# Reading a nanobody interface, one variant at a time

The surface this nanobody covers is a mostly helical patch of a YCII-related domain-containing protein from Chitinophaga. Acidic side chains lie there alongside a leucine, a histidine and a lysine.

Target sequence: MKHLFIAMLLFAGTAQKSQPMKAFVVLVKVPSTYTTELAKSVNPKWEKAIADWKATGHYITSFAYPGESRVINPTEEKGNMKQVSSILLRTENIDEATELAKACPILAYGGSVEIREIPKGAPQIFEATAALHQQ

Starting nanobody: QVQLVESGGGLVQPGGSLRLSCAASRSVGPLYIMGWYRQAPGKERESVASHEYYSGPKYADSVKGRFTISRDNAKNTVYLQMNSLKPEDTAVYYCTTRRVSRKPESWGQGTQVTVSS

Co-folded model of the target and the binder:
């Protein structure tokens, strides 16, 4: 008889506990073909995505800044992508934030999103954000 | 608590088709994957197909091209269309939900699919 010792299988079905929520930023980028006119037609899809995120408790806030920019120490840039908004979400992990970000409507129009965790202990951005929203 | 109720199982001849349905008692939201596992006698449960809210379907290699999963979020229901059924598809089919990055959290009671002539 082969005597392999019991691996204590701790997969034995305790319900997975929810994890503490973490903050994530979704950086929204669009190509030059994503004109102001197209953006207006896409707004209702944005409204739906935001409403869905709010309804499930994942939405923190967002910022749109499609206007003119200035760059200090420019680098070689690949492609015609322009970052035009940021969305802050709360989820348990980056895989969840990535799944939620698939609701971003610009993805159907050649847009791109990048998701990054905002780590605990980062400089306090939320206080400044909240003040701006209260104006 | 999400309750899952499967239906649509039965006895069918090889080459036949069945459509399974799984109704959830409430909306599970976009972070939940709905899917199907199956368990043949004497075997472990295995994933058959899953449907992510936005990314859509994923399939086990053994069923690709024959099975189609679809999801109706308004009805909180997932469907499994099973075509070209083979005897090795005989199993109890379980509907399940899970959050992204987690193992299955909720299971239905199972529905028997038997492919035999």
């Amino acid at each position: 008889m082969k005597h392999l010792f019991i691996a204590m299988l701790l997969f034995a079905g305790t319900a997975q506990k929810s994890q503490p929520m973490k903050a994530f930023v979704v950086l929204v980028k669009v190509p030059s073909t994503y004109t102001t006119e197209l953006a207006k037609s896409v707004n209702p899809k944005w409204e739906k995505a935001i409403a869905d995120w709010k309804a499930t408790g994942h939405y923190i806030t967002s910022f749109a800044y499609p206007g003119e920019s200035r760059v200090i120490n420019p680098t070689e840039e690949k492609g015609n992508m322009k970052q035009v908004s940021s969305i802050l979400l709360r989820t348990e992990n980056i895989d969840e934030a990535t799944e939620l970000a698939k609701a971003c409507p610009i993805l159907a129009y050649g847009g791109s999103v990048e998701i990054r965790e905002i780590p605990k202990g980062a400089p306090q951005i939320f206080e400044a954000t909240a003040a701006l929203h209260q104006q | 608590q999400v309750q899952l109720v499967e239906s649509g199982g039965g006895l069918v001849q090889p080459g036949g088709s069945l459509r399974l349905s799984c109704a959830a008692s409430r909306s599970v939201g976009p972070l939940y994957i709905m899917g199907w596992y199956r368990q043949a006698p004497g075997k472990e449960r295995e994933s058959v197909a899953s449907h992510e809210y936005y990314s859509g379907p994923k399939y086990a290699d053994s069923v690709k091209g024959r099975f189609t999963i679809s999801r109706d979020n308004a009805k909180n229901t997932v469907y499994l269309q099973m075509n070209s059924l083979k005897p090795e598809d005989t199993a109890v089919y379980y509907c399940t939900t899970r959050r992204v990055s987690r193992k299955p959290e909720s299971w239905g009671q199972g529905t028997q699919v038997t492919v035999s002539s």

Residues are numbered sequentially along each chain, not by an antibody scheme. All structures and outcomes here come from computational prediction rather than measurement.

At the start, the binder's CDR1 loop rests Pro30 and Leu31 against target Leu100 and its neighbors. CDR2 meets target Glu99, Lys102 and Ala103, while CDR3 reaches target Glu92, Asp95, Glu96 and Glu99. Each variant is made from, and compared with, the best design so far, called the reference.

## 1. p.Arg102Thr

What happens when threonine replaces arginine in CDR3?

Result: The variant is predicted to bind worse, so the reference stands. Binder Arg102 forms a salt bridge with target Glu92 and a hydrogen bond to the backbone of target Lys17. Short, neutral threonine probably cannot supply these links, though the variant has no reliable pose to inspect.

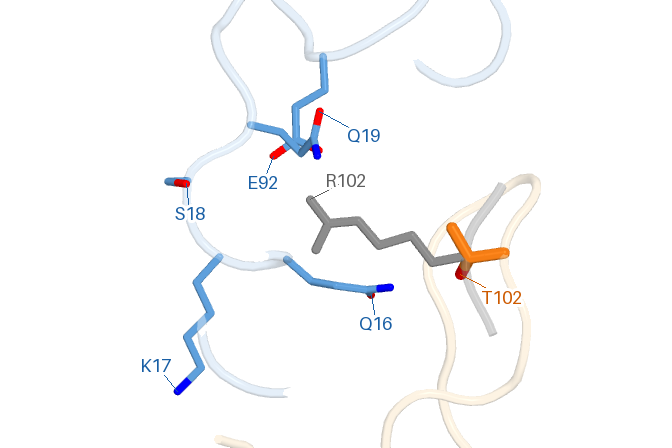
Binder p.Arg102Thr near target Lys17 and Glu92, with the old side chain gray, the new one orange and target residues blue. The close-ups each come from a single predicted structure, whose polar contacts are dashed; some don't hold up in repeat predictions, and the text doesn't count them.

## 2. p.Tyr54Ala

How does trimming this CDR2 tyrosine to alanine affect the design?

Result: The replacement is computed to be unfavorable and is dropped. Binder Tyr54 lies against target Glu99, Lys102 and Ala103. With alanine, the binder cannot be placed confidently, suggesting that the ring's broad surface matters.

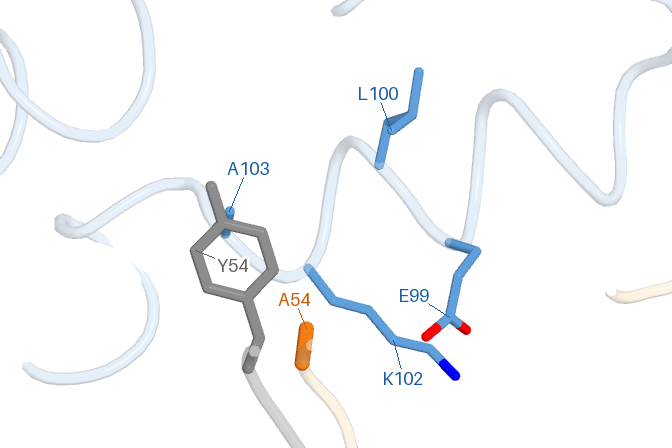
Binder p.Tyr54Ala beside target Glu99, Lys102 and Ala103.

## 3. p.Glu52Arg

What follows from reversing a charge in CDR2?

Result: This variant is predicted to bind better and becomes the reference. Binder Glu52 pairs with target Lys102 but sits near the negative target Glu99. Arginine inverts this arrangement, resting on Glu99 and forming a salt bridge with it while approaching the positive Lys102. Glu99 appears to be the more valuable partner.

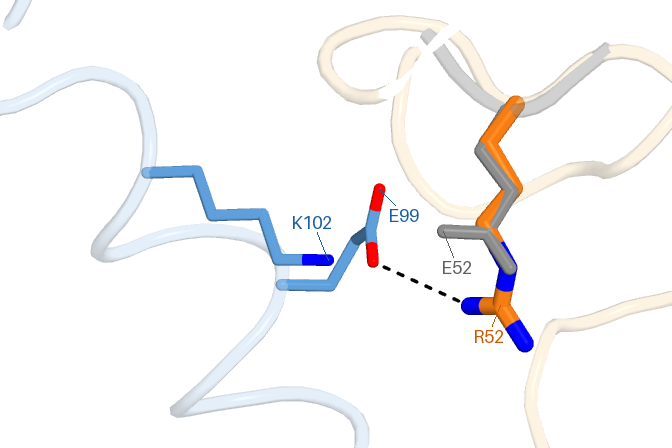
Binder p.Glu52Arg with target Glu99 and Lys102.

## 4. p.Leu31Phe

How does an aromatic ring compare with leucine in CDR1?

Result: The replacement is expected to enhance affinity and is carried forward. Binder Leu31 touches target His58, Glu96, Glu99 and Leu100. Phenylalanine keeps Leu100 and otherwise turns to target Asp52, Trp53, Thr56 and Ala103, plausibly covering more nonpolar surface.

Hydrogen bonds also appear from binder Tyr54 to target Asp52 and from the binder's Val100 backbone to target Glu96, while that between binder Ser55 and target Lys102 disappears.

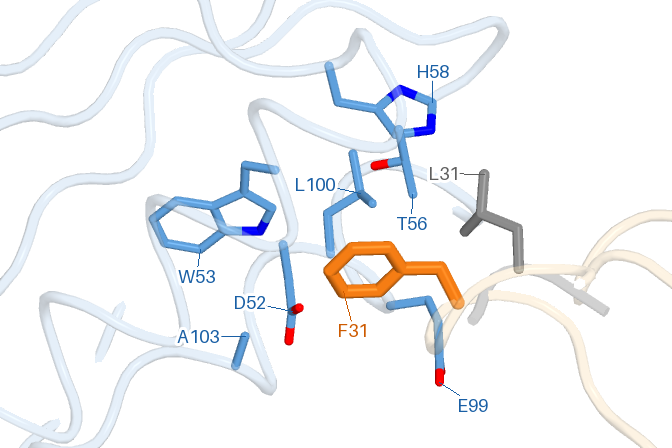
Binder p.Leu31Phe among target Trp53, Thr56, His58 and Leu100.

## 5. p.Tyr54Phe and p.Pro104Gly

What if CDR2 loses a hydroxyl while a CDR3 proline becomes glycine?

Result: The variant is predicted to bind far more tightly, and both replacements enter the reference. Binder Tyr54 hydrogen-bonds to target Asp52 and touches target Lys102 and Ala103. In a shifted pose, Phe54 lies against target Asp52, Trp53, Thr56 and Leu100. Binder Phe31 leaves target Asp52 and Trp53 for His58, Glu96 and Glu99.

Losing the hydroxyl may let the ring settle onto less polar surface. Binder position 104 has no consistent target contact before or after, but glycine could alter the loop's flexibility, so neither replacement can take sole credit.

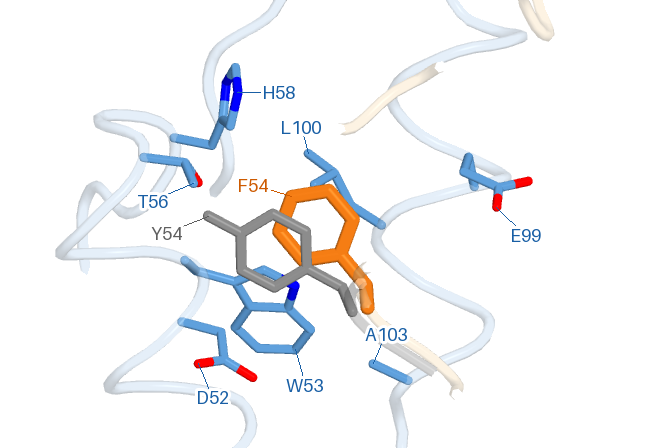
Binder p.Tyr54Phe near target Asp52, Trp53, Thr56 and Leu100, with the old binder overlaid on the new pose.

## 6. p.Val100Ile

What does an extra carbon do at this CDR3 position?

Result: Predicted binding is essentially unchanged, and valine stays. Both side chains contact target Glu96 and Glu99. Added contacts elsewhere, including binder Pro30 with target Thr56, bring no evident advantage.

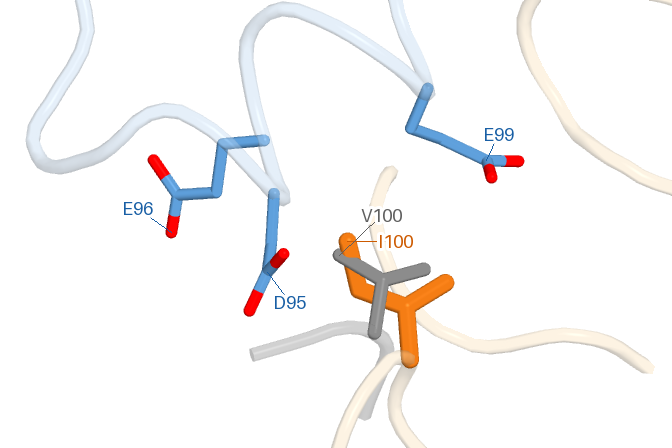
Binder p.Val100Ile beside target Asp95, Glu96 and Glu99.

## 7. p.Phe31Tyr

What comes of adding a hydroxyl to the CDR1 ring?

Result: This is a much poorer predicted binder, so phenylalanine remains. Tyrosine keeps the ring's partners and adds hydrogen bonds to target His58 and Thr91, while binder Val100 loses touch with target Glu96. These contacts hardly explain so large a drop. Possibly the new bonds fail to repay the cost of stripping water from the hydroxyl.

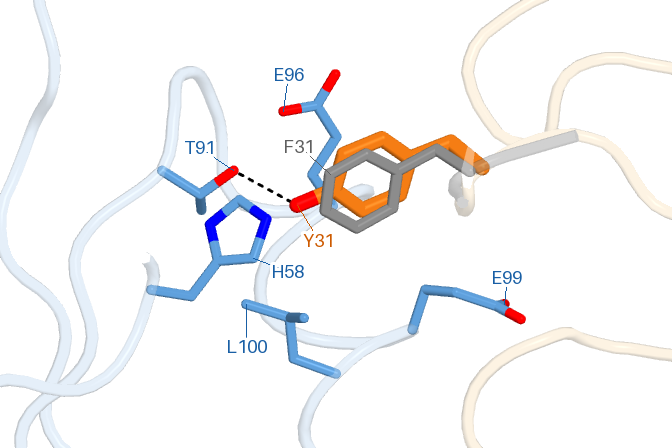
Binder p.Phe31Tyr with target His58, Thr91 and Leu100.

## 8. p.Val100Thr

How does a polar side chain of valine's shape fare in CDR3?

Result: The replacement is expected to reduce affinity and is set aside. Threonine hydrogen-bonds to target Glu99 but gives up valine's contact with target Glu96. Since isoleucine is tolerated, nonpolar packing across these glutamates seems preferable.

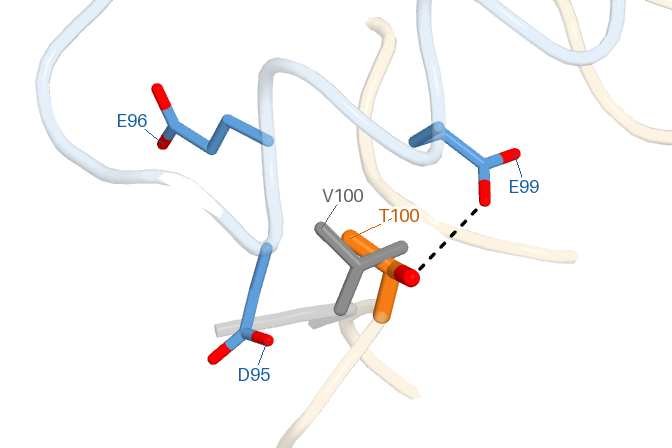
Binder p.Val100Thr near target Asp95, Glu96 and Glu99.

## 9. p.Phe31Leu

What happens if leucine returns to CDR1 in the current reference?

Result: The variant is predicted to bind far more weakly and is discarded. Leucine still reaches target Glu96, Glu99 and Leu100, but not His58. The pose shifts, and binder Tyr53 and Phe54 both leave target Thr56. The Phe31 ring may therefore help position CDR2 as well.

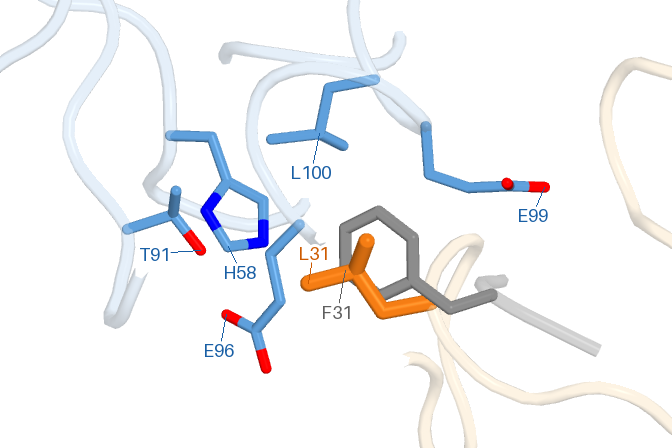
Binder p.Phe31Leu among target His58, Glu96, Glu99 and Leu100.

## 10. p.Ile33His

What is the effect of histidine in place of this CDR1 isoleucine?

Result: The variant is predicted to bind worse, and isoleucine stays. Binder Ile33 only grazes target Glu99, whereas histidine presses against it and forms a hydrogen bond. The added contact does not account for the decline.

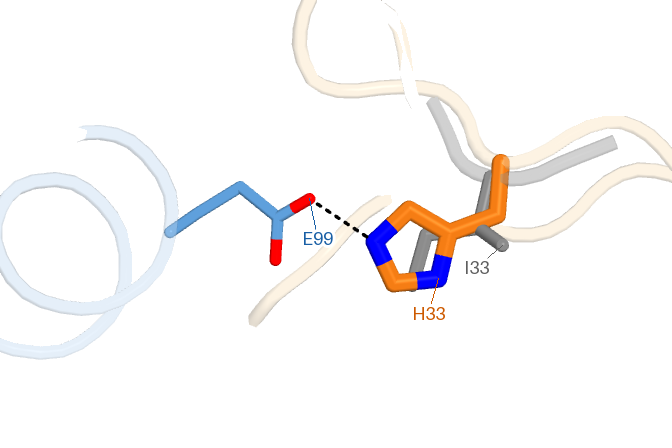
Binder p.Ile33His beside target Glu99.

## 11. p.Phe31Glu

How does the design respond to an acid in place of the CDR1 ring?

Result: The replacement is computed to be strongly unfavorable and is rejected. No dependable pose emerges. Binder Phe31 lies against target Leu100, Glu96 and Glu99, so glutamate would presumably sacrifice nonpolar packing while bringing negative charges together.

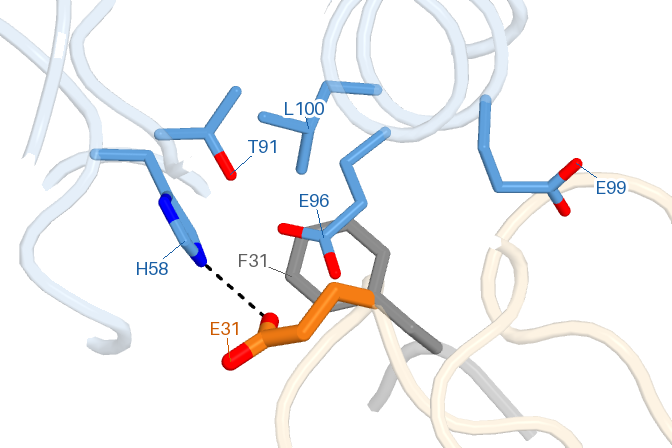
Binder p.Phe31Glu with target His58, Glu96, Glu99 and Leu100.

## 12. p.Phe31Val

What about compact, branched valine at the same position?

Result: The variant is predicted to bind much worse, leaving the reference unchanged. Valine touches target Glu96 and Leu100 but misses His58 and Glu99. Binder Pro30 gains contacts, yet binder Tyr53 and Phe54 lose target Thr56. Being hydrophobic is apparently not enough without the ring's reach.

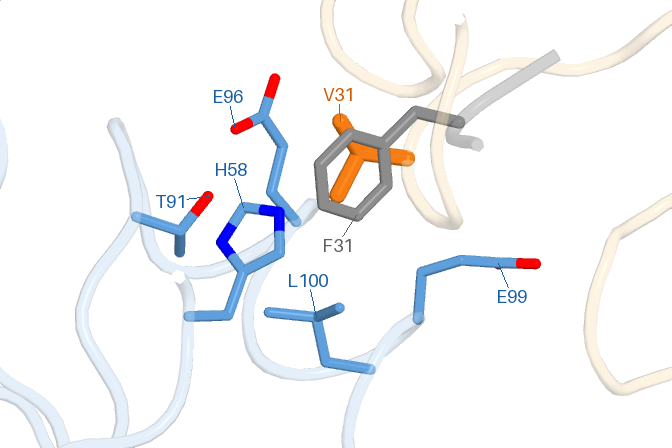
Binder p.Phe31Val near target His58, Glu96, Glu99 and Leu100.

## 13. p.Arg52Asn

How does a neutral amide compare with the CDR2 arginine?

Result: The replacement is expected to reduce affinity sharply, so arginine remains. Asparagine hydrogen-bonds to target Glu99 but lacks arginine's salt bridge and packing there, and binder Val100 loses target Glu96. Removing the positive charge near target Lys102 seems insufficient compensation.

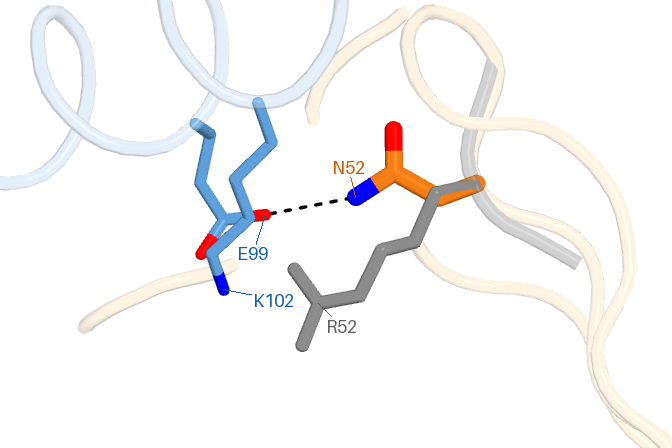
Binder p.Arg52Asn with target Glu99 and Lys102.

## 14. p.Arg52Tyr and p.Val100Leu

What do tyrosine in CDR2 and leucine in CDR3 do together?

Result: They give a far poorer predicted binder, and neither is kept. In a different pose, binder Tyr52 touches target Glu99 without a salt bridge, while binder Leu100 keeps target Glu96 and trades target Glu99 for target Leu100. The lost charge pairing is a plausible cause, but the effects are not separated.

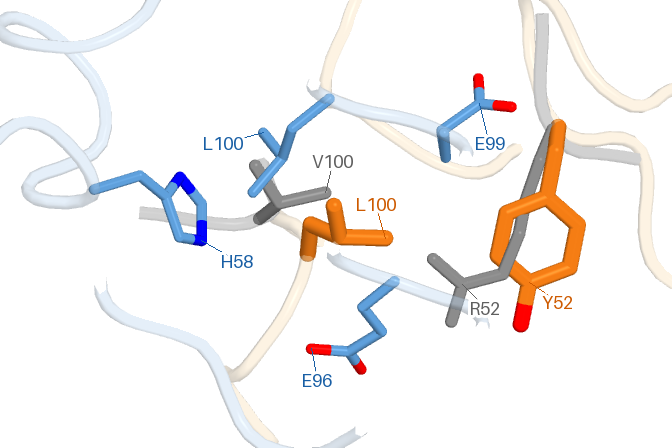
Binder p.Arg52Tyr and p.Val100Leu near target Glu96, Glu99 and Leu100, with the old binder overlaid on the new pose.

## 15. p.Arg52Phe and p.Tyr54's return, p.Phe54Tyr

What if CDR2 gains another ring and regains its hydroxyl?

Result: The pair is computed to be highly unfavorable and is dropped. The pose is uncertain. Binder Phe52 cannot form a salt bridge with target Glu99, and Tyr54 adds polarity to a ring that lies against target Trp53 and Leu100 in the reference. Either could contribute.

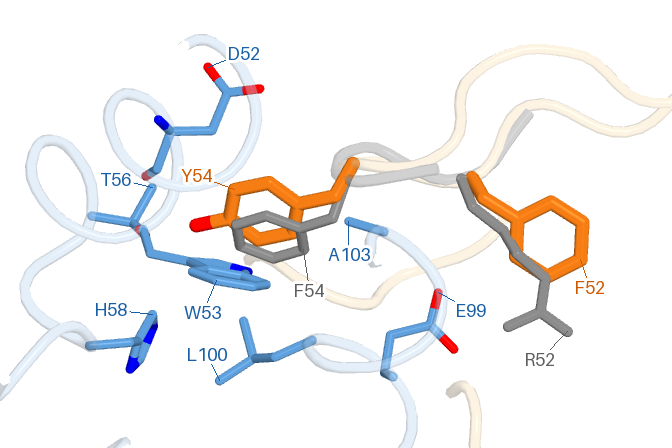
Binder p.Arg52Phe and p.Phe54Tyr near target Trp53, Glu99 and Leu100, with the variant overlaid on the reference pose.

## 16. p.Arg52Lys and p.Phe54Leu

What happens when these CDR2 positions keep their general chemistry but change shape?

Result: The variant is predicted to bind much more weakly and is not adopted. It has no trustworthy pose. Lysine lacks the flat, charged group that arginine offers target Glu99, and leucine offers target Trp53 and Leu100 less surface than phenylalanine. Shape may matter at either position or both.

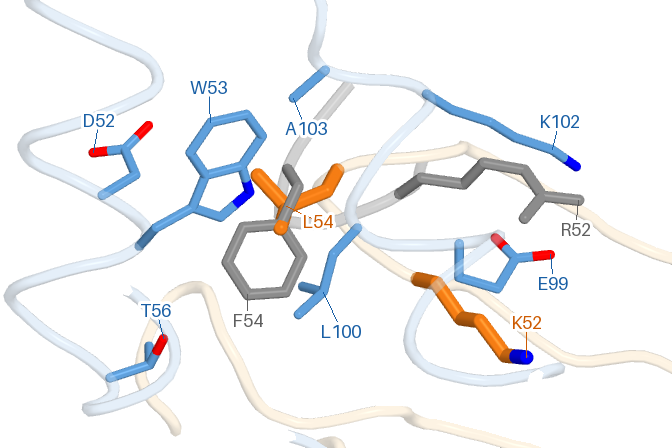
Binder p.Arg52Lys and p.Phe54Leu with target Trp53, Glu99, Leu100 and Lys102.

## 17. p.Ile33Pro and p.Arg52Tyr

How does proline in CDR1 combine with tyrosine in CDR2?

Result: The combination is expected to reduce affinity greatly, and the reference holds. The binder's placement is unresolved. Tyrosine removes the charge that pairs with target Glu99, while proline, replacing a residue that merely brushes Glu99, could distort the binder's backbone. Their shares are unknown.

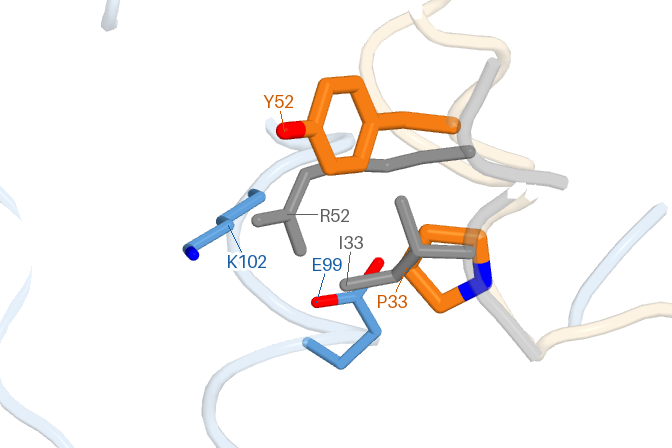
Binder p.Ile33Pro and p.Arg52Tyr near target Glu99 and Lys102, with the variant overlaid on the reference pose.

## 18. p.Phe31Val and p.Ser101Asn

What follows when valine in CDR1 accompanies asparagine in CDR3?

Result: The variant is predicted to bind far worse and is set aside. No clear pose is found. Binder Ser101 only skims target Asn93 and Asp95. Valine alone causes a large predicted loss in variant 12, so the missing ring could suffice to explain this one.

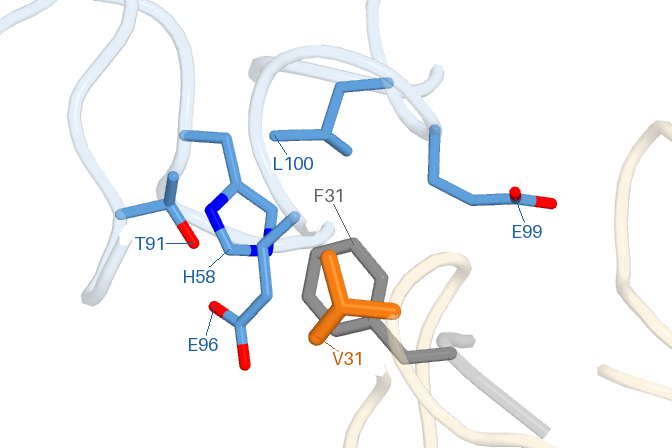
Binder p.Phe31Val among target His58, Glu96, Glu99 and Leu100.

## What this target wants from a binder

The overall best is variant 5, carrying p.Leu31Phe, p.Glu52Arg, p.Tyr54Phe and p.Pro104Gly. It is predicted to bind far better than the start, with a confidently modelled interface.

Final nanobody: QVQLVESGGGLVQPGGSLRLSCAASRSVGPFYIMGWYRQAPGKERESVASHRYFSGPKYADSVKGRFTISRDNAKNTVYLQMNSLKPEDTAVYYCTTRRVSRKGESWGQGTQVTVSS

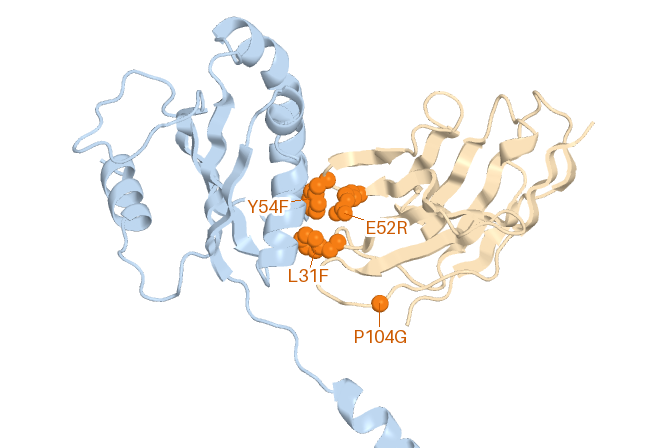
The final complex, with the target pale blue, the binder pale orange and side chains that differ from the start as orange spheres.

The predictions favor phenylalanines around target Leu100. Binder Phe31, which also reaches target His58, Glu96 and Glu99, outperforms every alternative tried. Binder Phe54 covers target Asp52, Trp53 and Thr56, although its benefit is seen only together with binder Gly104.

They also favor arginine facing the target's acids, with binder Arg52 pairing with target Glu99. Binder Arg99 pairs with target Glu96 but is never varied, and binder Arg102 is preferred to threonine in the starting design. Binder position 100 suits nonpolar valine or isoleucine against target Glu96 and Glu99.

On the binder, the predictions argue against smaller, acidic or hydroxyl-bearing side chains at 31, giving up arginine at 52, and trimming the ring at 54. They also discourage trading nonpolar side chains for hydrogen bonds: Tyr31, His33 and Thr100 all gain such bonds, yet each gives a poorer predicted binder.